# Binding a helix and a strand edge on BolA-like protein 2

How can an antibody hold a surface where exposed leucines sit among arginines and backbone polar groups? Covering the leucines pays, but every polar group buried along with them loses water and needs a new partner. That was the problem posed by this site on BolA-like protein 2. Every structure and binding outcome here came from computation, and none was measured.

The target sequence was: MAEPELSAEALRERLRRELGAEHVEVEDTTAARCAASFRVLVVAAAFRGKGLLQRHRLVNQALAAELGRIHALEQRTLTPEQWAEQGGQ

The starting antibody Fv was: VH: QVQLQQSGPRLVRPSQTLSLTCAISGDSISSSSYMWSWIRQSPSRGLEWLGRTYYLNMWYNEYAVSVKSRITVNPDTSRNQFTLQLNSVTPEDTALYYCARDEDDDETVVIDYWGQGTLVTVSS VL: QSALTQPASVSGSPGQSITISCTGTSSDFGFISSVTWYQQHPDKAPKVLLYYVNNRPSGVSSRFSGSKSGNTASLTISGLQAEDQADYHCSSLGIFNEVVFGGGTKLTVL

Backbone model:
């Protein structure tokens, strides 16, 4: 099997599919001459009743094929209720 | 029983680096169930969370915006410890410093074990 | 300026009930259900009283209870006792994974 593409758009699509996320933002934060780095914001019902580490674990599982090629990953993981409280749509 | 034992100098001069160490017993710093934080307390600002380190397939750090440009929190797995480094200190950094364990629970974070506290004075 | 506001002090007499408020004043506090309450006696580290509004750890008296309304969480201490004299802190989990503390409340038992 070919390795999945490593880009902000590909990560966004994978996170939406694998987590059923209502909202995903992915920013490529890769510095020049450095390994790939990203910042993700994921809003998903799957995060309800889960603490911060459990939510990040779900994101890591969804990105299992990509994670070994990512140098740094910053995660923000919100329930739909948390997102709405912050004024998100 | 989990215990957090702090060490480090209590007097630091302005513009220097504040360095503290937290030794963990009764748990592993690389446990994927917990996060490891530094918190400080002063009369003027109360309790102030500074940052954390934790292991989840890789090491993560998260830092308070107010200190993000000056702070580093590093794990030391061989000694089961984590450190605080706060660069370019001023007298405003004078405080009682705690290390702590963050427990992940029910859509929140609970700080359930605290070190003994180290009063650090920043003065010439 | 904390994103969580507490009264600086409250007082009560033994046997009374008192309530300490913790109000989110900016979006940086996260959300009100994440509020955790800590009790801190002089010269000691804080100790967890309640988390996720009203969950009580083992060993914490049922005299301590929590509630929320709007962007305000409340800690209620019923049957006030002398040993309840302490500082009380609220905290929340911010949207950037930070822990946000309120300014703290000094409870005096008269």
């Amino acid at each position: 099997m070919a390795e999945p593409e490593l880009s902000a758009e590909a990560l966004r699509e994978r996170l939406r599919r694998e987590l059923g996320a209502e909202h995903v933002e992915v920013e490529d934060t890769t510095a020049a001459r450095c390994a790939a780095s990203f910042r993700v914001l994921v809003v998903a019902a799957a995060f309800r009743g889960k603490g911060l580490l459990q939510r990040h674990r779900l994101v890591n599982q969804a990105l299992a094929a990509e994670l070994g090629r990512i140098h740094a990953l910053e995660q923000r993981t919100l329930t739909p209720e948390q997102w709405a409280e912050q004024g998100g749509q | 029983q989990v215990q957090l034992q702090q060490s480090g100098p209590r007097l630091v001069r302005p513009s220097q680096t504040l360095s503290l160490t937290c030794a963990i017993s009764g748990d592993s710093i690389s446990s994927s169930s917990y996060m490891w934080s530094w918190i400080r307390q002063s009369p003027s600002r109360g309790l102030e969370w500074l940052g954390r380190t934790y292991y989840l397939n890789m090491w993560y750090n998260e830092y308070a915006v107010s200190v993000k440009s000056r702070i580093t929190v590093n794990p030391d797995t061989s000694r089961n410890q984590f450190t605080l480094q706060l660069n370019s200190v001023t007298p405003e950094d004078t405080a009682l410093y705690y290390c702590a364990r963050d427990e992940d629970d029910d859509e929140t974070v609970v700080i359930d074990y605290w070190g003994q506290g180290t009063l650090v004075t920043v003065s010439s | 300026q904390s994103a969580l506001t507490q009264p600086a002090s409250v007082s009560g007499s033994p046997g009374q009930s008192i309530t300490i408020s913790c109000t989110g004043t900016s979006s940086d506090f996260g959300f009100i259900s994440s509020v955790t309450w800590y009790q801190q006696h002089p010269d000691k580290a804080p100790k967890v009283l309640l988390y996720y509004v009203n969950n009580r750890p083992s060993g914490v008296s049922s005299r301590f209870s929590g509630s929320k309304s709007g962007n305000t969480a409340s800690l209620t201490i019923s049957g006030l006792q002398a040993e309840d004299q302490a500082d009380y802190h609220c905290s929340s989990l911010g949207i950037f994974n930070e822990v946000v503390f309120g300014g703290g409340t000094k409870l005096t038992v008269l």

Numbering runs sequentially along each chain. I will mark antibody residues VH or VL, so unmarked residues belong to the target. Each variant was made from the current lead, which at first was the starting design.

## The helix start and the Gln86 flank

The first variant changed VH serine 32 to glutamine, VH tyrosine 34 to phenylalanine and VH aspartate 104 to leucine, and predicted binding worsened. VH Asp104, in CDR-H3, had hydrogen-bonded to the backbone of Leu52 and Leu53. These residues begin a helix, where free amide groups welcome a carboxylate. Leucine could only lean against Leu53. The backbone bond from VH position 32 to Arg57 also disappeared, and the antibody shifted on the target.

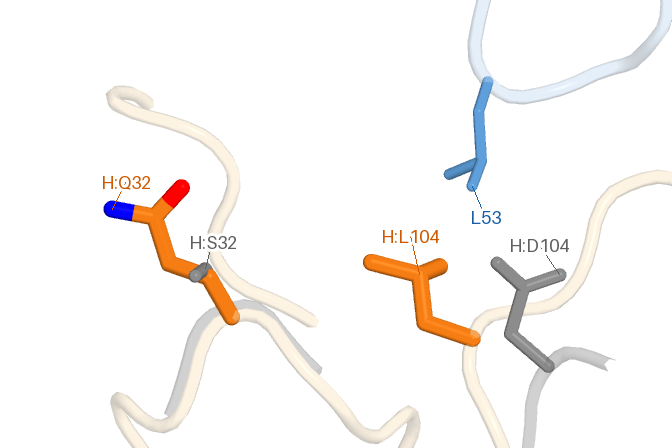
VH aspartate 104 to leucine and VH serine 32 to glutamine are shown with Leu53, the old binder laid onto the new pose, with old side chains gray, new ones orange and target residues blue. Only one of the repeated predictions is pictured each time, with dashes for its possible hydrogen bonds; the text follows the consensus of the predictions, so the two can differ.

With VH methionine 35 to glycine, VL glycine 30 to leucine and VL isoleucine 95 to arginine, the antibody was predicted to engage far less strongly than the current lead. VH Met35 had covered Leu52 and Leu53, while both VL positions had met Gln86. No reliable pose emerged, so lost hydrophobic cover was only a possible explanation.

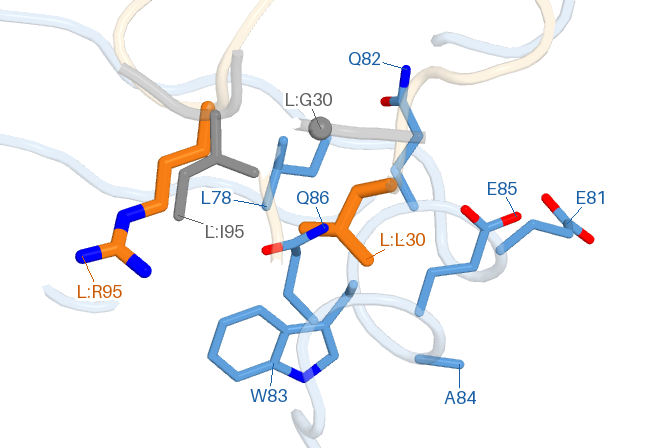
VL isoleucine 95 to arginine and VL glycine 30 to leucine are overlaid on the earlier pose near Leu78, Gln82 and Gln86.

After VH valine 109 to isoleucine and VL isoleucine 95 to leucine, modelled binding moved neither up nor down to any real extent. VH position 109 still only grazed Leu52, and VL Leu95 brushed Arg76 and Gln86. These conservative changes seemed tolerated, but were not kept.

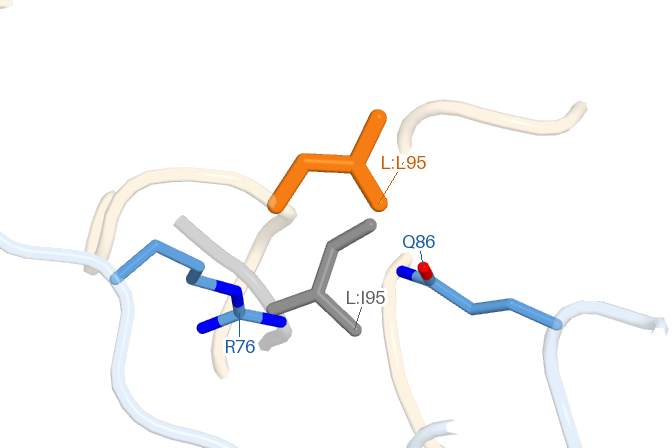
VL isoleucine 95 to leucine appears beside Arg76 and Gln86.

## Along the helix face

Next came VH serine 32 to tryptophan, VH asparagine 57 to serine and VH aspartate 104 to histidine. The prediction was reduced binding. The original residues had hydrogen-bonded to Arg57, Asn60 and the helix start, respectively. Histidine would be a poor substitute for a carboxylate, although the new contacts were too uncertain to read.

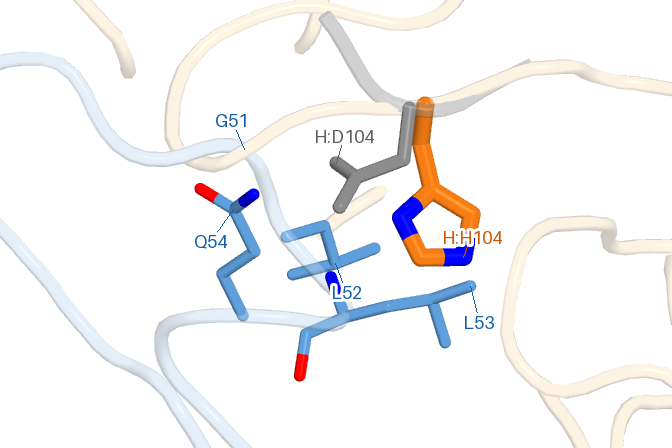
VH aspartate 104 to histidine is overlaid on the earlier pose beside Gly51 through Gln54.

For VH leucine 56 to aspartate with VL phenylalanine 96 to glutamate, the computed consequence was much worse binding. VH Leu56, in CDR-H2, had rested against His56 and Arg57, and VL Phe96, in CDR-L3, against Arg76. The variant could not be placed reliably. Even beside basic residues, an acid may cost more to strip of water than it gains in attraction.

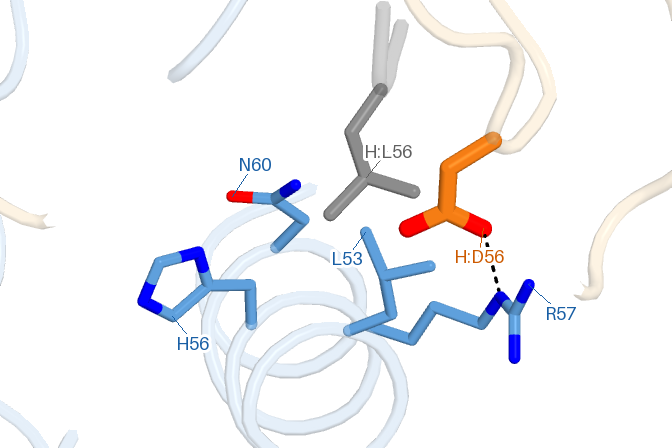
VH leucine 56 to aspartate is shown with Leu53, His56, Arg57 and Asn60.

Pairing VH tyrosine 34 to valine with VH leucine 56 to aspartate gave a variant expected to engage less strongly than the current lead. Its position on the target was again unsettled. Because VH Tyr34 had only skimmed Leu53, suspicion fell on the charge replacing leucine against the helix.

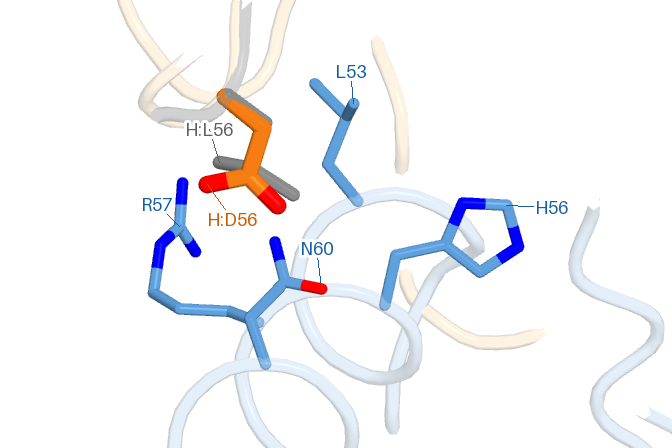
VH leucine 56 to aspartate is overlaid on the earlier pose near Leu53, His56, Arg57 and Asn60.

Following VH serine 33 to methionine and VH aspartate 104 to alanine, predicted binding moved sharply downward. VH Ser33 had hardly reached Leu53, whereas alanine removed the group that accepted hydrogen bonds from the helix start. That loss seemed the likelier cause, though no dependable structure showed it.

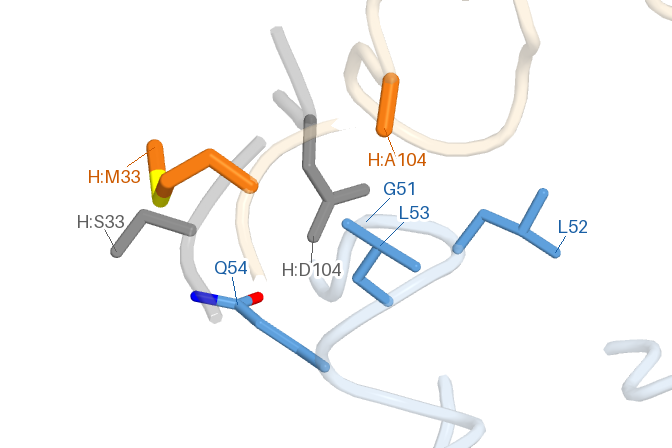
VH aspartate 104 to alanine and VH serine 33 to methionine appear with Gly51 through Gln54.

Then came VH leucine 56 to histidine, VH aspartate 104 to tyrosine and VL isoleucine 95 to tryptophan. The predicted verdict was greatly reduced binding. Rings replaced smaller side chains at the helix face, the helix start and Gln86. Crowding may have compounded the loss of the carboxylate, but the pose was unresolved.

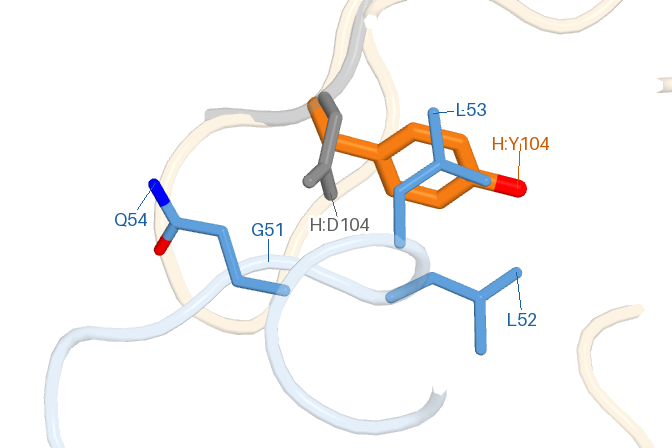
VH aspartate 104 to tyrosine is overlaid on the earlier pose beside Gly51 through Gln54.

Changing VH leucine 56 to asparagine, VH tyrosine 60 to leucine and VH aspartate 104 to methionine made computed binding far worse. Leucine lacked the hydroxyl that VH Tyr60 had offered Asn60, methionine was ill suited to backbone amides, and asparagine put a polar group where leucine had nestled. With no trustworthy pose, the blame could not be divided.

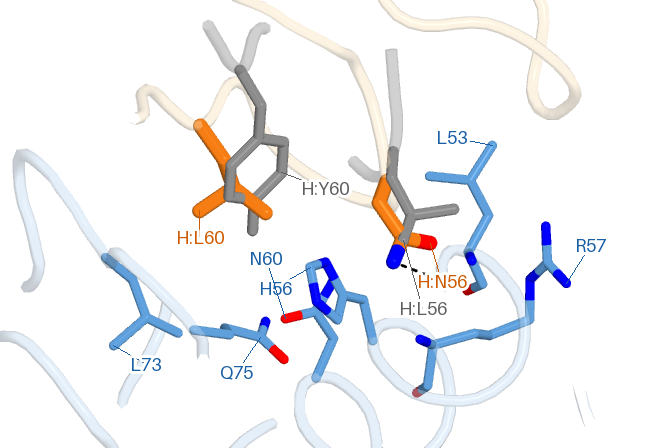
VH leucine 56 to asparagine and VH tyrosine 60 to leucine appear with His56, Arg57, Asn60 and Leu73.

## Between Leu52 and the strand

The variant carrying VH serine 33 to aspartate, VL phenylalanine 96 to aspartate and VL asparagine 97 to glutamate was predicted to engage more strongly than the current lead, and replaced it. VL Asn97 had touched Leu52 and bonded to the Gln75 backbone. The longer glutamate kept Leu52, lay against Arg76, and hydrogen-bonded to His56 and to both the side chain and backbone of Thr77, linking helix and strand.

The new aspartates made only glancing contacts, VH Asp33 with Leu53 and Arg57 and VL Asp96 with Arg76, while VH Glu107 lost its salt bridge to Arg55. VL Glu97 therefore looked the likeliest contributor, although it was not tested alone.

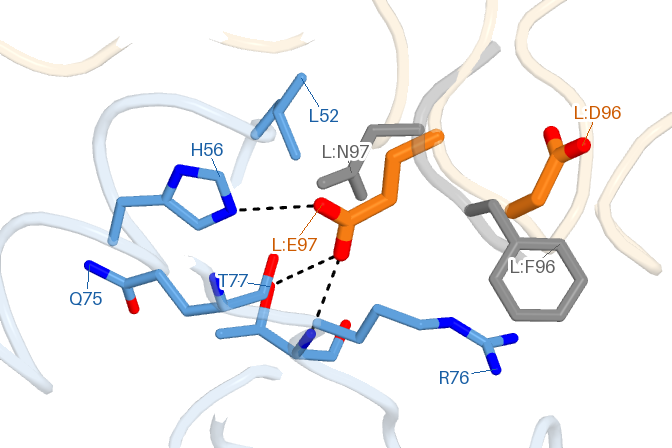
VL asparagine 97 to glutamate and VL phenylalanine 96 to aspartate are shown with Leu52, His56 and Gln75 through Thr77.

With VH arginine 52 to isoleucine and VH aspartate 104 to valine, modelled binding fell far below this new lead. VH Arg52 had been only lightly in contact with Leu52, but VH Asp104 had been bonding to the backbone from Leu52 through Gln54. Valine's side chain could not do that, which may explain why no convincing pose formed.

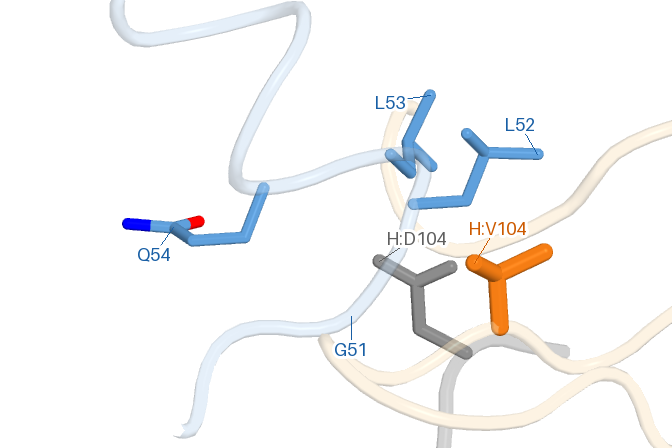
VH aspartate 104 to valine is overlaid on the earlier pose beside Gly51 through Gln54.

Another variant combined VH aspartate 33 to glutamate, VL isoleucine 95 to histidine and VL glutamate 97 to leucine. The prediction was weaker binding. VL Leu97 touched Leu52 and Leu78 but gave up the bonds to His56 and Thr77. VL His95 lost packing against Leu78 and Gln82, and VH Glu33 stayed peripheral. A new salt bridge from VL Asp96 to Arg76 apparently did not compensate.

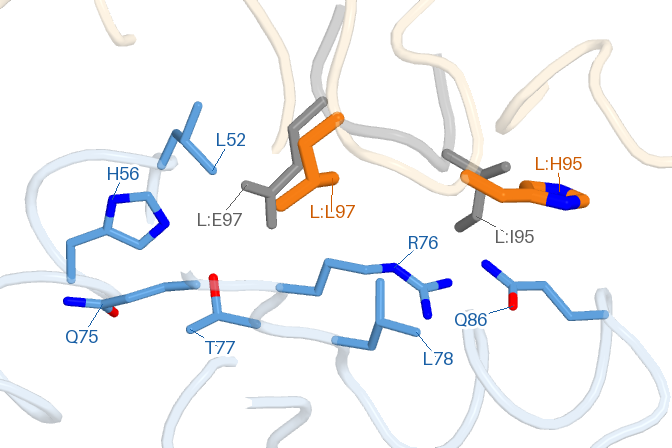
VL glutamate 97 to leucine and VL isoleucine 95 to histidine appear with Leu52, His56, Thr77, Leu78 and Gln86.

## The Ile70 loop and the Gln82 rim

For VH methionine 58 to arginine with VL serine 33 to asparagine, the predicted consequence was improved binding, and both changes entered the current lead. VH Met58 had lain against Ala72 and Leu73. Arginine instead hydrogen-bonded to the backbone of Leu67 and Ile70, where carbonyls near a helix end would suit a long, positive donor. VL position 33 had no lasting contact before or after, so the arginine was the more plausible cause.

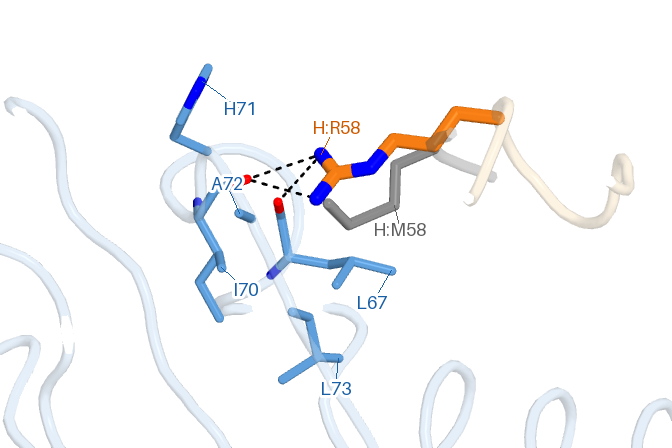
VH methionine 58 to arginine is shown with Leu67 and Ile70 through Leu73.

The variant with VH aspartate 33 to glutamine, VH leucine 56 to valine and VL glycine 30 to leucine was computed to engage far less strongly than the current lead. VH Leu56 had spanned Leu53, His56 and Arg57. The shorter valine kept only Arg57 of these, though its backbone bonded to Asn60. VH Gln33 remained marginal, and VL Leu30 traded a backbone bond to Gln82 for packing against Leu78, Gln82 and Gln86. Thinner cover of the helix may have mattered, as may the bonds lost from VH Asn57 to Asn60 and VH Glu62 to His56.

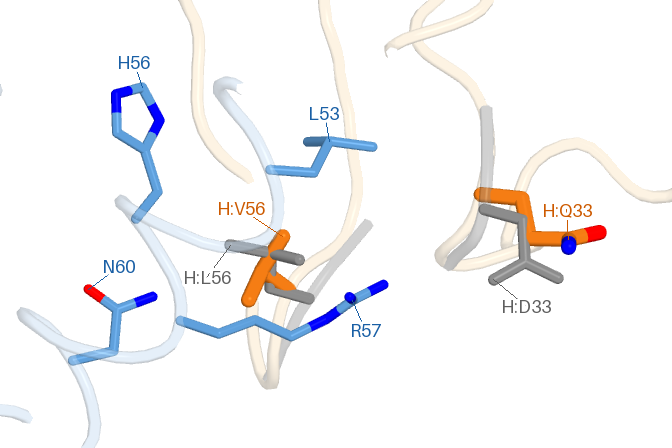
VH leucine 56 to valine and VH aspartate 33 to glutamine appear with Leu53, His56, Arg57 and Asn60.

After VH asparagine 57 to glycine, VH aspartate 105 to leucine and VL glycine 30 to valine, predicted binding moved upward, and all were kept. VL Val30, in CDR-L1, exchanged the backbone bond to Gln82 for packing against Gln82 and Gln86. VH Glu107 gained a bond to Gln82, and VH Arg58 reached the His71 backbone. Yet VH Gly57 lost the Asn60 bond and VH position 105 still only brushed Gly51, so the contacts explained the gain only in part.

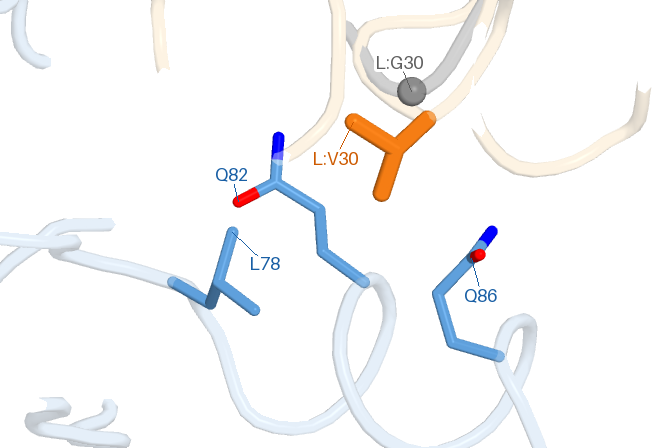
VL glycine 30 to valine is shown with Leu78, Gln82 and Gln86.

## The whole interface

That variant was the overall best, predicted to bind far better than the start and with a well-defined interface. It carried VH Asp33, Gly57, Arg58 and Leu105, together with VL Val30, Asn33, Asp96 and Glu97.

Its sequence was: VH: QVQLQQSGPRLVRPSQTLSLTCAISGDSISSSDYMWSWIRQSPSRGLEWLGRTYYLGRWYNEYAVSVKSRITVNPDTSRNQFTLQLNSVTPEDTALYYCARDEDLDETVVIDYWGQGTLVTVSS VL: QSALTQPASVSGSPGQSITISCTGTSSDFVFINSVTWYQQHPDKAPKVLLYYVNNRPSGVSSRFSGSKSGNTASLTISGLQAEDQADYHCSSLGIDEEVVFGGGTKLTVL

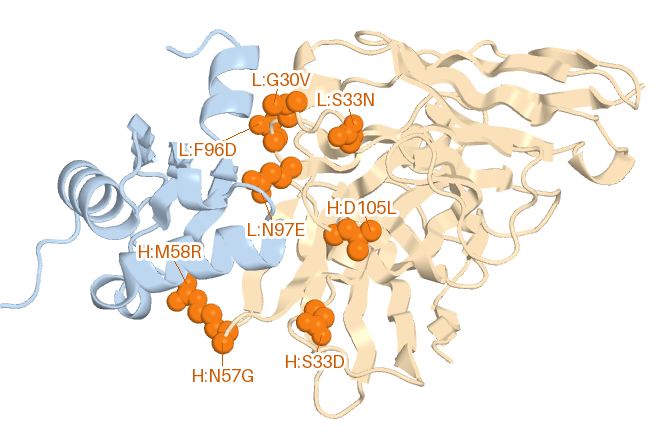
The final complex is shown with the target pale blue, the antibody pale orange and side chains that differ from the start as orange spheres.

So what did this target want? Changes always came in groups, so each assignment is an inference. On the helix, the predictions favored aspartate at VH 104 to cap the backbone of Leu52 and Leu53, and leucine at VH 56 to cover the adjoining face. VH Met35, Tyr54 and Tyr60 stayed in support. Beyond the helix, the predictions favored glutamate at VL 97 to link His56 with Thr77, aspartate at VL 96, which ended in a salt bridge with Arg76, and arginine at VH 58 for the backbone around Ile70. A compact valine at VL 30 suited the glutamine rim.

What they disfavored was a nonpolar or aromatic residue at VH 104, a polar or shorter one at VH 56, and a leucine at VL 97. The best predicted binder kept nonpolar cover on the helix and put charged groups where the target's backbone could answer them.